Designing a minibinder against an exosome protein

The target is an exosome protein from the TACK group, or possibly one domain of it: MGSPVQAFSATISTIIHATEDPAKVAQAIRSLLPTETPVDEKVNKAKGHHGNEIVTMVFTIRKPKFVGDFLRSIWNGLSLLDRTGVFSSLSSRVDHSGTLFLRIDKQEALGGKVRLQDTDPIKIAISFRTMSPKGYGFVDNIRRKLEEIQD

The starting design is a 79-residue minibinder: SIAALLRDPEIIQLILLYQQPLAKYQAVEAEEAANAGSSKKKRRKIRNKRKTLAEMMDLILEYLGEVFARDLEEMAAQQ

This is the structural model for those sequences.
């Protein structure tokens, strides 16, 4: 079984501004998912000060097989430059609970591309659990996992 | 000033938007406590509901922070 960590849950979330089409953004997020991935979609809407509507969307993948496939797809969709950037700052992208955070460009995703973007992103959170009682911490083990799935 | 930031309509909208999942989150926390003796399946469903609401709250807070940072930079640039 190899890996000391398992990706077991993932969320994909974003804010959709009044000038954006929620159906197009939802479609872009669904296009990031491996074929036939079961997801739970939750939507929250509120009208703003002048009737402008803001929408929050949260998609959740709960089956580890599909979470693993999703992680592989996203990671290999990133450019070499973006993957290098994640590796160089990995300790700031993984929290103490073993969640890896990636923030990707919402507009590039509408065009089918996965690119890192900190501003107005699609937020991806992938939760890992330890599979070994002894070993390195989450950052080191997640790094090894990402190197393993690369290609 | 902080008072000028709190007059930004986008900041106000995000604060109001945050209140919706917050109220639901607090209700689900109470439901989770009331169901501590329930089956694993039921406790998991309630926990998942709470976690989804927490993610909505975190998403709004992150964006609020981005808007604050942008507004502060604009204020500093204006002299």
């Amino acid at each position: 079984m190899g890996s000391p960590v398992q990706a077991f849950s993932a969320t994909i979330s974003t804010i959709i501004h009044a000038t954006e089409d929620p159906a197009k953004v939802a479609q872009a997020i669904r296009s990031l998912l491996p074929t036939e991935t079961p997801v739970d979609e939750k939507v929250n809407k509120a009208k703003g000060h002048h009737g402008n509507e803001i929408v929050t969307m949260v998609f959740t993948i709960r089956k580890p097989k599909f979470v693993g496939d999703f992680l592989r797809s996203i990671w290999n969709g990133l450019s070499l430059l973006d993957r290098t950037g994640v590796f160089s700052s990995l300790s700031s992208r993984v929290d103490h609970s073993g969640t890896l955070f990636l923030r990707i460009d919402k507009q590039e995703a509408l065009g089918g591309k996965v690119r890192l973007q900190d501003t107005d992103p699609i937020k991806i959170a992938i939760s890992f659990r330890t599979m070994s009682p002894k070993g390195y911490g989450f950052v080191d083990n997640i790094r090894r996992k990402l190197e393993e799935i690369q290609d | 000033s902080i008072a000028a930031l709190l007059r930004d309509p986008e900041i106000i909208q995000l604060i109001l938007l945050y209140q919706q999942p917050l109220a639901k989150y607090q209700a689900v926390e109470a439901e989770e406590a009331a169901n501590a003796g329930s089956s694993k399946k039921k406790r998991r469903k309630i926990r998942n509901k709470r976690k989804t609401l927490a993610e909505m709250m975190d998403l709004i807070l992150e964006y609020l922070g981005e808007v604050f940072a942008r507004d502060l930079e604009e204020m500093a640039a204006q002299q």

The site spans several target strands and their neighbouring loops. Binder helix 2 lies against target Ala46, Gly48 and Ile54, while helix 3 meets Ile15, Thr56, Val58 and the basic residues Arg103 and Lys123. All structures and outcomes here are computational predictions, untested by experiment. Each variant is built from and compared with the working design, the best so far, and swaps always name binder positions.

1. Q: Binder Leu59 rests on target Ser13, Thr14, Ile15 and Thr56. What does L59Y do?
A: The modelled interface deteriorates, and no reliable pose emerges. Tyrosine may be too bulky for this patch of strands, and leucine stays.

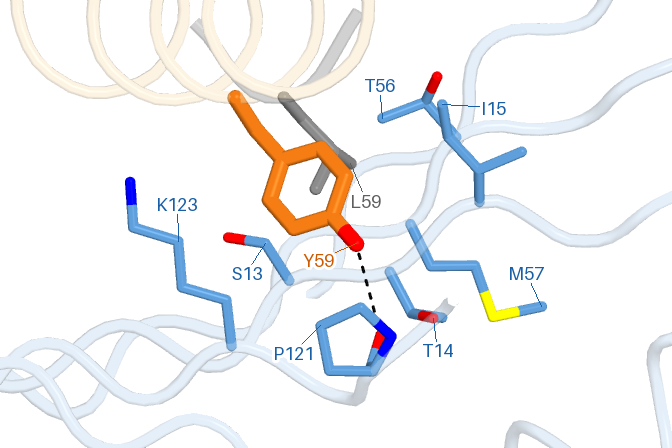
L59Y near target Ser13, Ile15 and Thr56, with the old side chain gray, the new one orange and target residues blue. Only one of the repeated predictions is pictured each time, with dashes for its possible hydrogen bonds; the discussion ignores those that don't recur across predictions.

2. Q: Binder Met56 lies across target Lys42, Val43, Asn44 and Val58. How does M56D fare?
A: It underperforms by a wide margin in silico and cannot be placed with confidence. Short, charged aspartate probably cannot replace methionine's nonpolar packing.

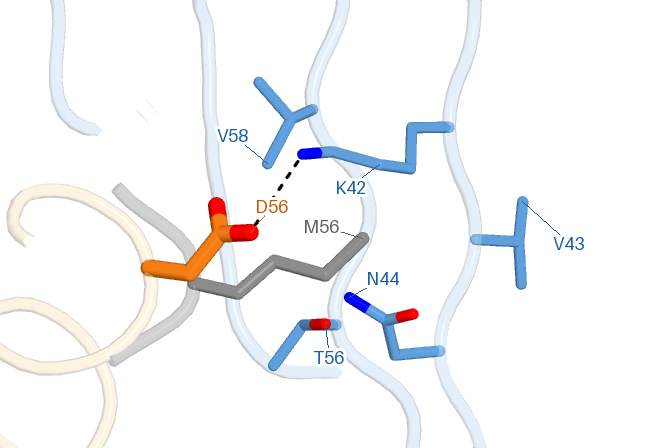
M56D beside target Lys42, Asn44 and Val58.

3. Q: Binder Glu62 forms salt bridges with target Arg103 and Lys123. What follows from E62W?
A: The variant underperforms in silico. Its pose is uncertain, but neutral tryptophan cannot keep those bridges, which likely explains the loss.

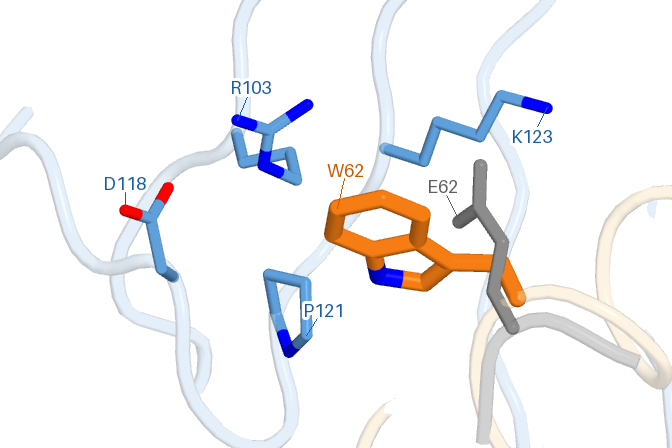
E62W beside target Arg103 and Lys123.

4. Q: What if E62R puts arginine opposite the same basic pair?
A: The modelled interface deteriorates, leaving no dependable pose. A positive side chain would be expected to repel both of glutamate's partners.

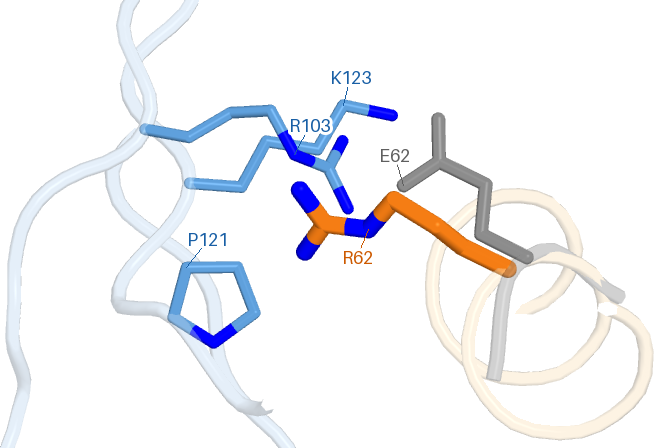
E62R laid onto the earlier design's pose, near target Arg103 and Lys123.

5. Q: Binder Pro21, in helix 2, grazes target Asn44, while binder Leu59 sits on the strands around target Ile15. How does P21S/L59W compare?
A: It underperforms heavily in silico, with its placement unresolved. Crowding by tryptophan would fit the tyrosine result, but the effects of the two swaps cannot be separated.

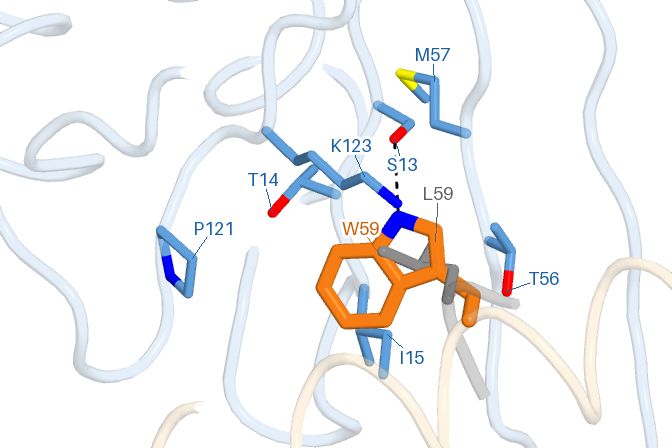
L59W among target Ser13, Ile15 and Thr56.

6. Q: M56W puts an aromatic side chain where methionine meets target Lys42 through Asn44 and Val58. What happens?
A: The modelled interface deteriorates. No trustworthy pose shows why, though rigid rings may fit less well than a flexible chain.

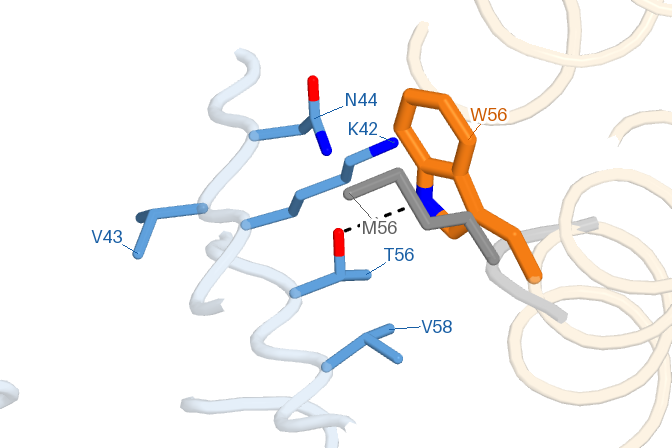
M56W near target Lys42, Asn44 and Val58.

7. Q: How does E62F do, replacing the glutamate paired with target Arg103 and Lys123?
A: In silico it underperforms, and its position on the target is unclear. As with tryptophan, a ring seems a poor substitute for charge pairing.

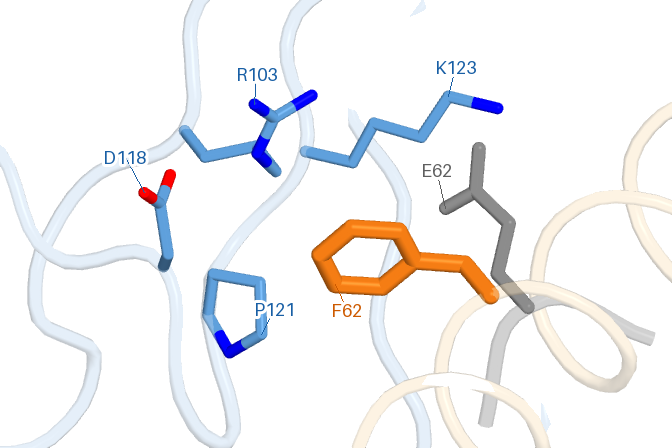
E62F near target Arg103 and Lys123.

8. Q: Binder Leu17, in helix 2, contacts target Ala46 and Ile54. What does L17V change?
A: The modelled interface improves, and this becomes the working design. Valine keeps both contacts as the pose shifts. Binder Gln20 gains a hydrogen bond to the target Lys47 backbone, and binder Thr52 and Glu55 form polar contacts with target Lys42, while binder Asn48 leaves target Arg62. The shorter side chain may let the helices settle more favorably.

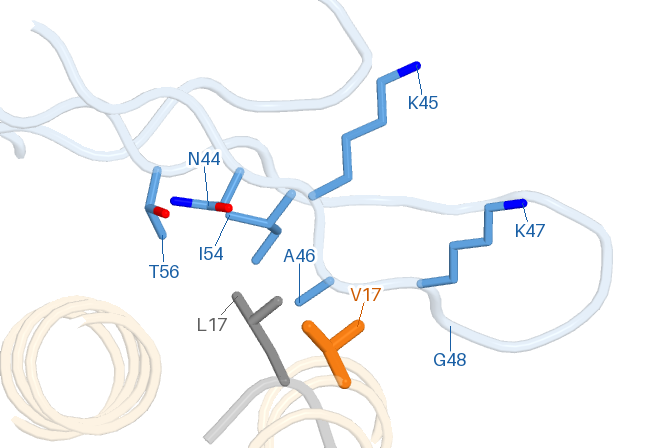
L17V beside target Ala46 and Ile54.

9. Q: Binder Glu62 still bridges target Arg103 and Lys123. What comes of E62Q?
A: The modelled interface deteriorates sharply, and no convincing pose remains. Glutamine has nearly the same shape as glutamate, which points to the negative charge as the important feature.

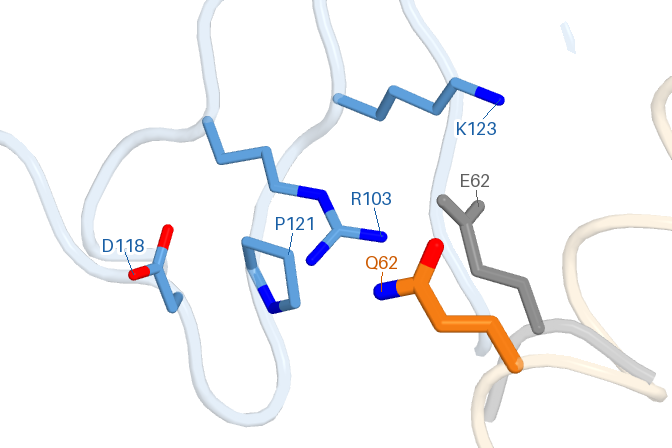
E62Q with target Arg103 and Lys123.

10. Q: In the shifted pose, binder Met56 touches target Asn44, Ala46 and Thr56. How does M56F fare?
A: It greatly underperforms in silico. Phenylalanine keeps those neighbours and adds target Lys45, while binder Leu59 loses target Thr14. The ring may disturb nearby packing, but the contacts hardly explain so large a drop.

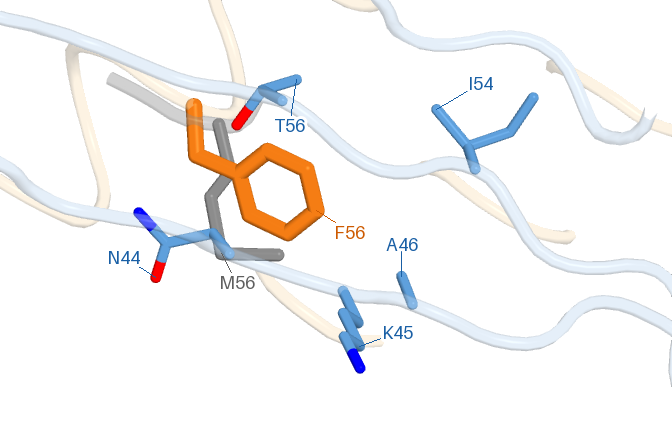
M56F against target Asn44, Lys45, Ala46 and Thr56.

11. Q: Binder Glu66, in helix 3, forms a salt bridge with target Arg103 and a hydrogen bond to the target Asp120 backbone. What does E66K do?
A: This variant underperforms in silico. Lysine bonds to the target Asp118 backbone instead, and the polar contacts gained with L17V disappear, although helix 2 makes others. Reversing the charge near target Arg103 is a plausible cause.

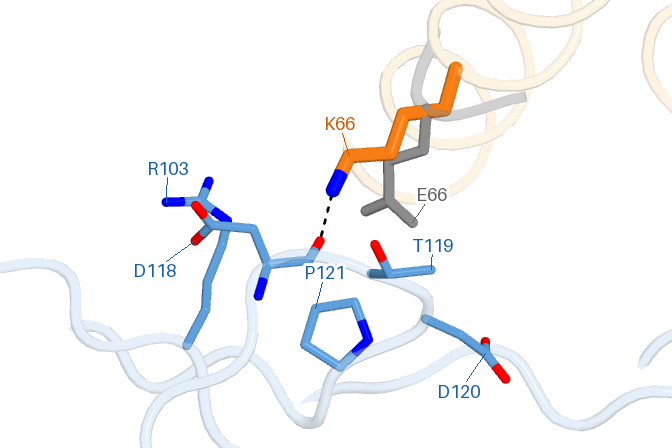
E66K near target Arg103, Asp118 and Asp120.

12. Q: Binder Val17 leans on target Ala46 and Ile54. What is the effect of V17A?
A: The modelled interface deteriorates, so valine stays. Alanine holds target Ile54 but loses Ala46, while binder Gln13 and Leu16 pick up target Gly48. It is probably too small to fill the space.

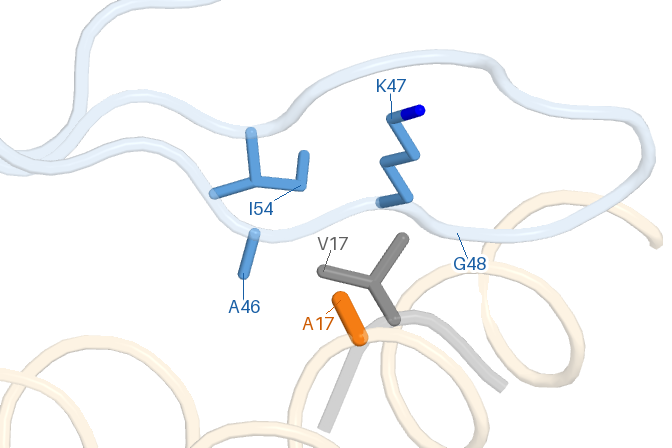
V17A beside target Ala46, Gly48 and Ile54.

13. Q: Binder Gln13, in helix 2, now only brushes target Asn52. How does Q13N compare?
A: It outperforms the working design in silico and is carried forward. Asparagine hydrogen-bonds to the backbone of target His49 and Asn52, and binder Met56 gains contact with target Lys45. The shorter amide seems better placed to meet the loop.

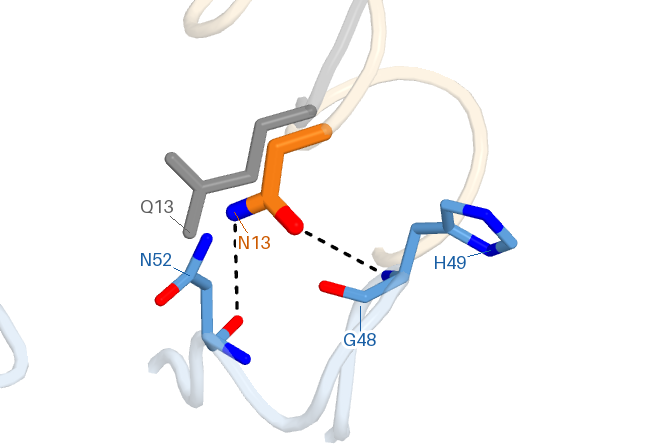
Q13N near target Gly48, His49 and Asn52.

14. Q: Binder Glu55, in helix 3, makes a salt bridge with target Lys42. What happens with E55I?
A: The modelled interface improves, and the swap is kept. Isoleucine settles against target Thr11 and Val58, and helix 2 gains contacts at target Lys47 and Gly48, though binder Thr52 and Met56 lose some of theirs. Nonpolar packing here may be worth more than a salt bridge that competes with water.

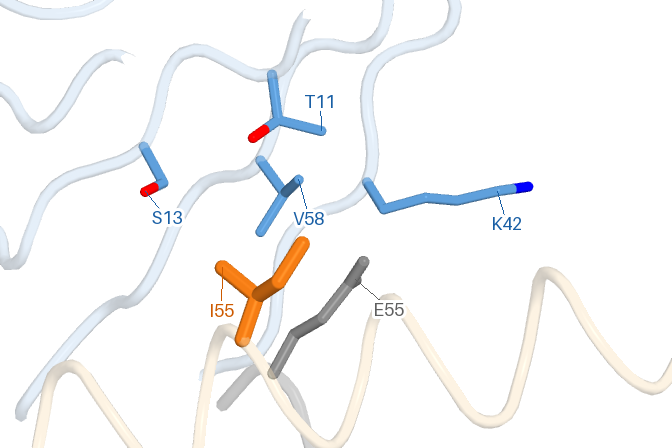
E55I among target Thr11, Lys42 and Val58.

15. Q: Binder Pro21 scarcely reaches target Asn44. What does P21L bring?
A: The modelled interface is about as good as before, and the swap is not kept. Leucine rests on target Asn44 and binder Glu10 bonds to target His17, while binder Asn13 changes backbone partners and binder Leu16 loses target Gly48. Gains and losses may cancel.

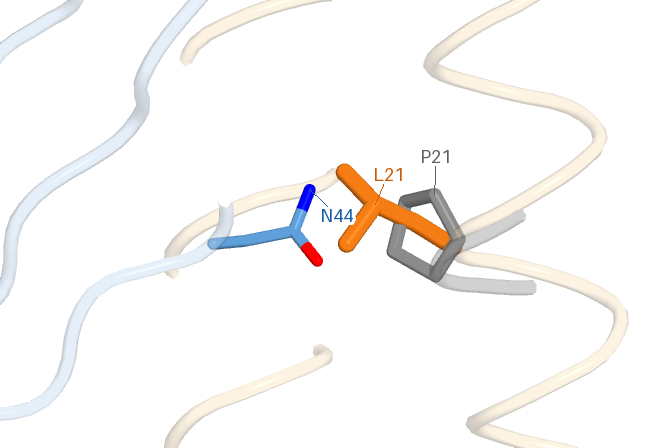
P21L beside target Asn44.

16. Q: Binder Asn13 now hydrogen-bonds to the backbone of target Gly48 and Asn52. How does N13S do?
A: It roughly ties in silico, so asparagine remains. Serine touches target Gly48 and His49 and bonds to the latter's backbone, amid other contact exchanges. Either short polar side chain can apparently engage this loop.

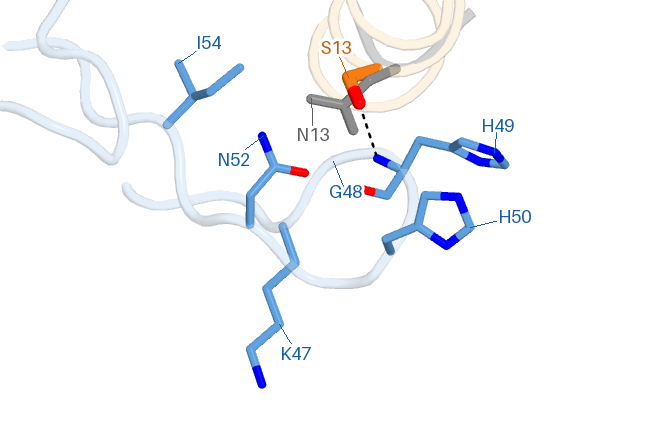
N13S near target Gly48, His49 and Asn52.

17. Q: Binder Lys51, in helix 3, has no lasting contact with the target. What does K51E do?
A: The modelled interface holds level, and the working design is unchanged. Glutamate finds no consistent partner either, which probably explains why the charge matters so little.

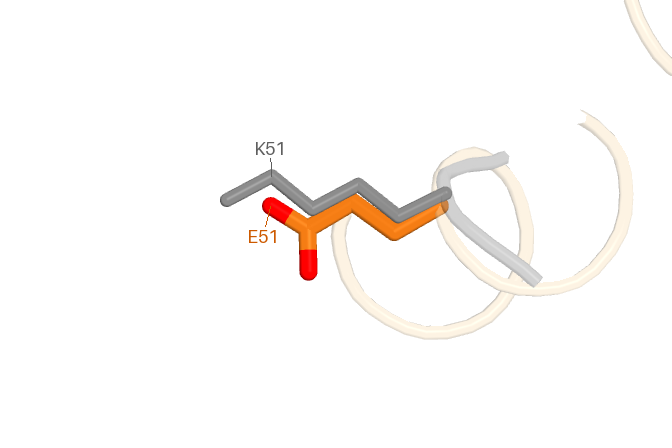
K51E, with no target residue close enough to be drawn.

18. Q: In helix 2, binder Leu16 touches target Gly48, and binder Pro21 skims target Asn44. How does L16E/P21L fare?
A: The variant outperforms the working design in silico, and both swaps are kept. Glutamate retains target Gly48 and adds a hydrogen bond to the target His49 backbone, while leucine lies against target Asn44. Binder Ile60 and Tyr63 gain contact with target Ile15 and Asp120, respectively. Since P21L alone makes little difference, the gain likely depends on L16E, by itself or together with the new leucine.

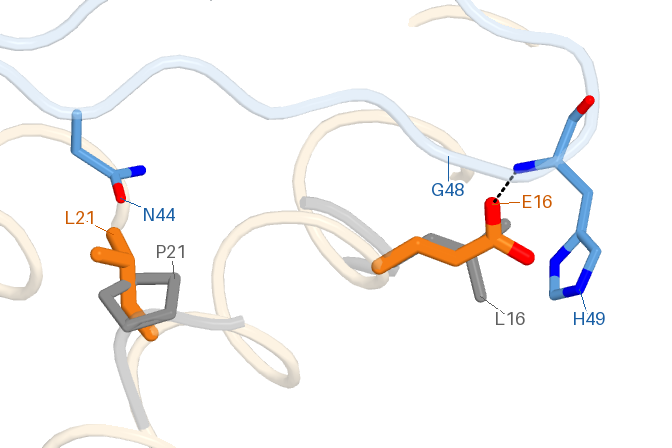
L16E/P21L with target Asn44, Gly48 and His49.

The best design overall carries Q13N/L16E/L17V/P21L/E55I. It far outperforms the start in silico, and its interface is predicted with confidence.

Its sequence is: SIAALLRDPEIINLIEVYQQLLAKYQAVEAEEAANAGSSKKKRRKIRNKRKTLAIMMDLILEYLGEVFARDLEEMAAQQ

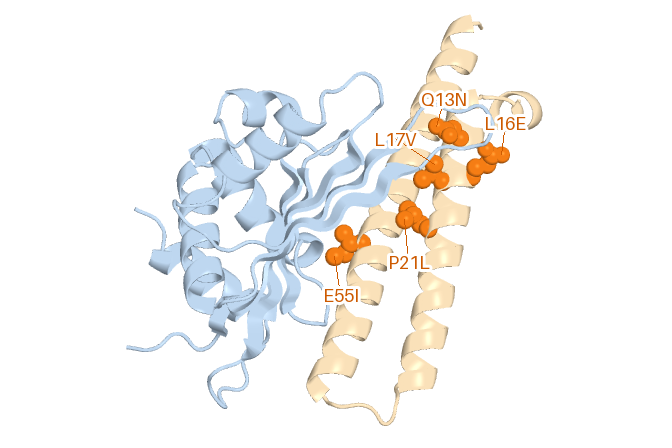
The whole final complex, with the target pale blue, the binder pale orange and side chains that differ from the start as orange spheres.

For this target, the predictions favor a helix 3 that lays aliphatic side chains across the strands: binder Ile55 on target Thr11 and Val58, binder Met56 along target Lys42 through Asn44, and binder Leu59 over target Ser13 through Ile15. Further along, they favor negative charge. Binder Glu62 pairs with target Arg103 and Lys123, and at binder position 66, which ends up against target Thr119 and Asp120, glutamate is preferred to lysine.

On helix 2, the predictions favor valine over leucine or alanine at position 17, facing target Ala46 and Ile54. They also favor polar groups that reach the target backbone from Gly48 to Asn52: asparagine or serine at binder position 13, and glutamate at 16, tested only alongside leucine at 21. Binder position 51 tolerates either charge. The swaps to avoid, by these predictions, are aromatic rings at binder positions 56 and 59, aspartate at 56, and removal of the negative charge at 62.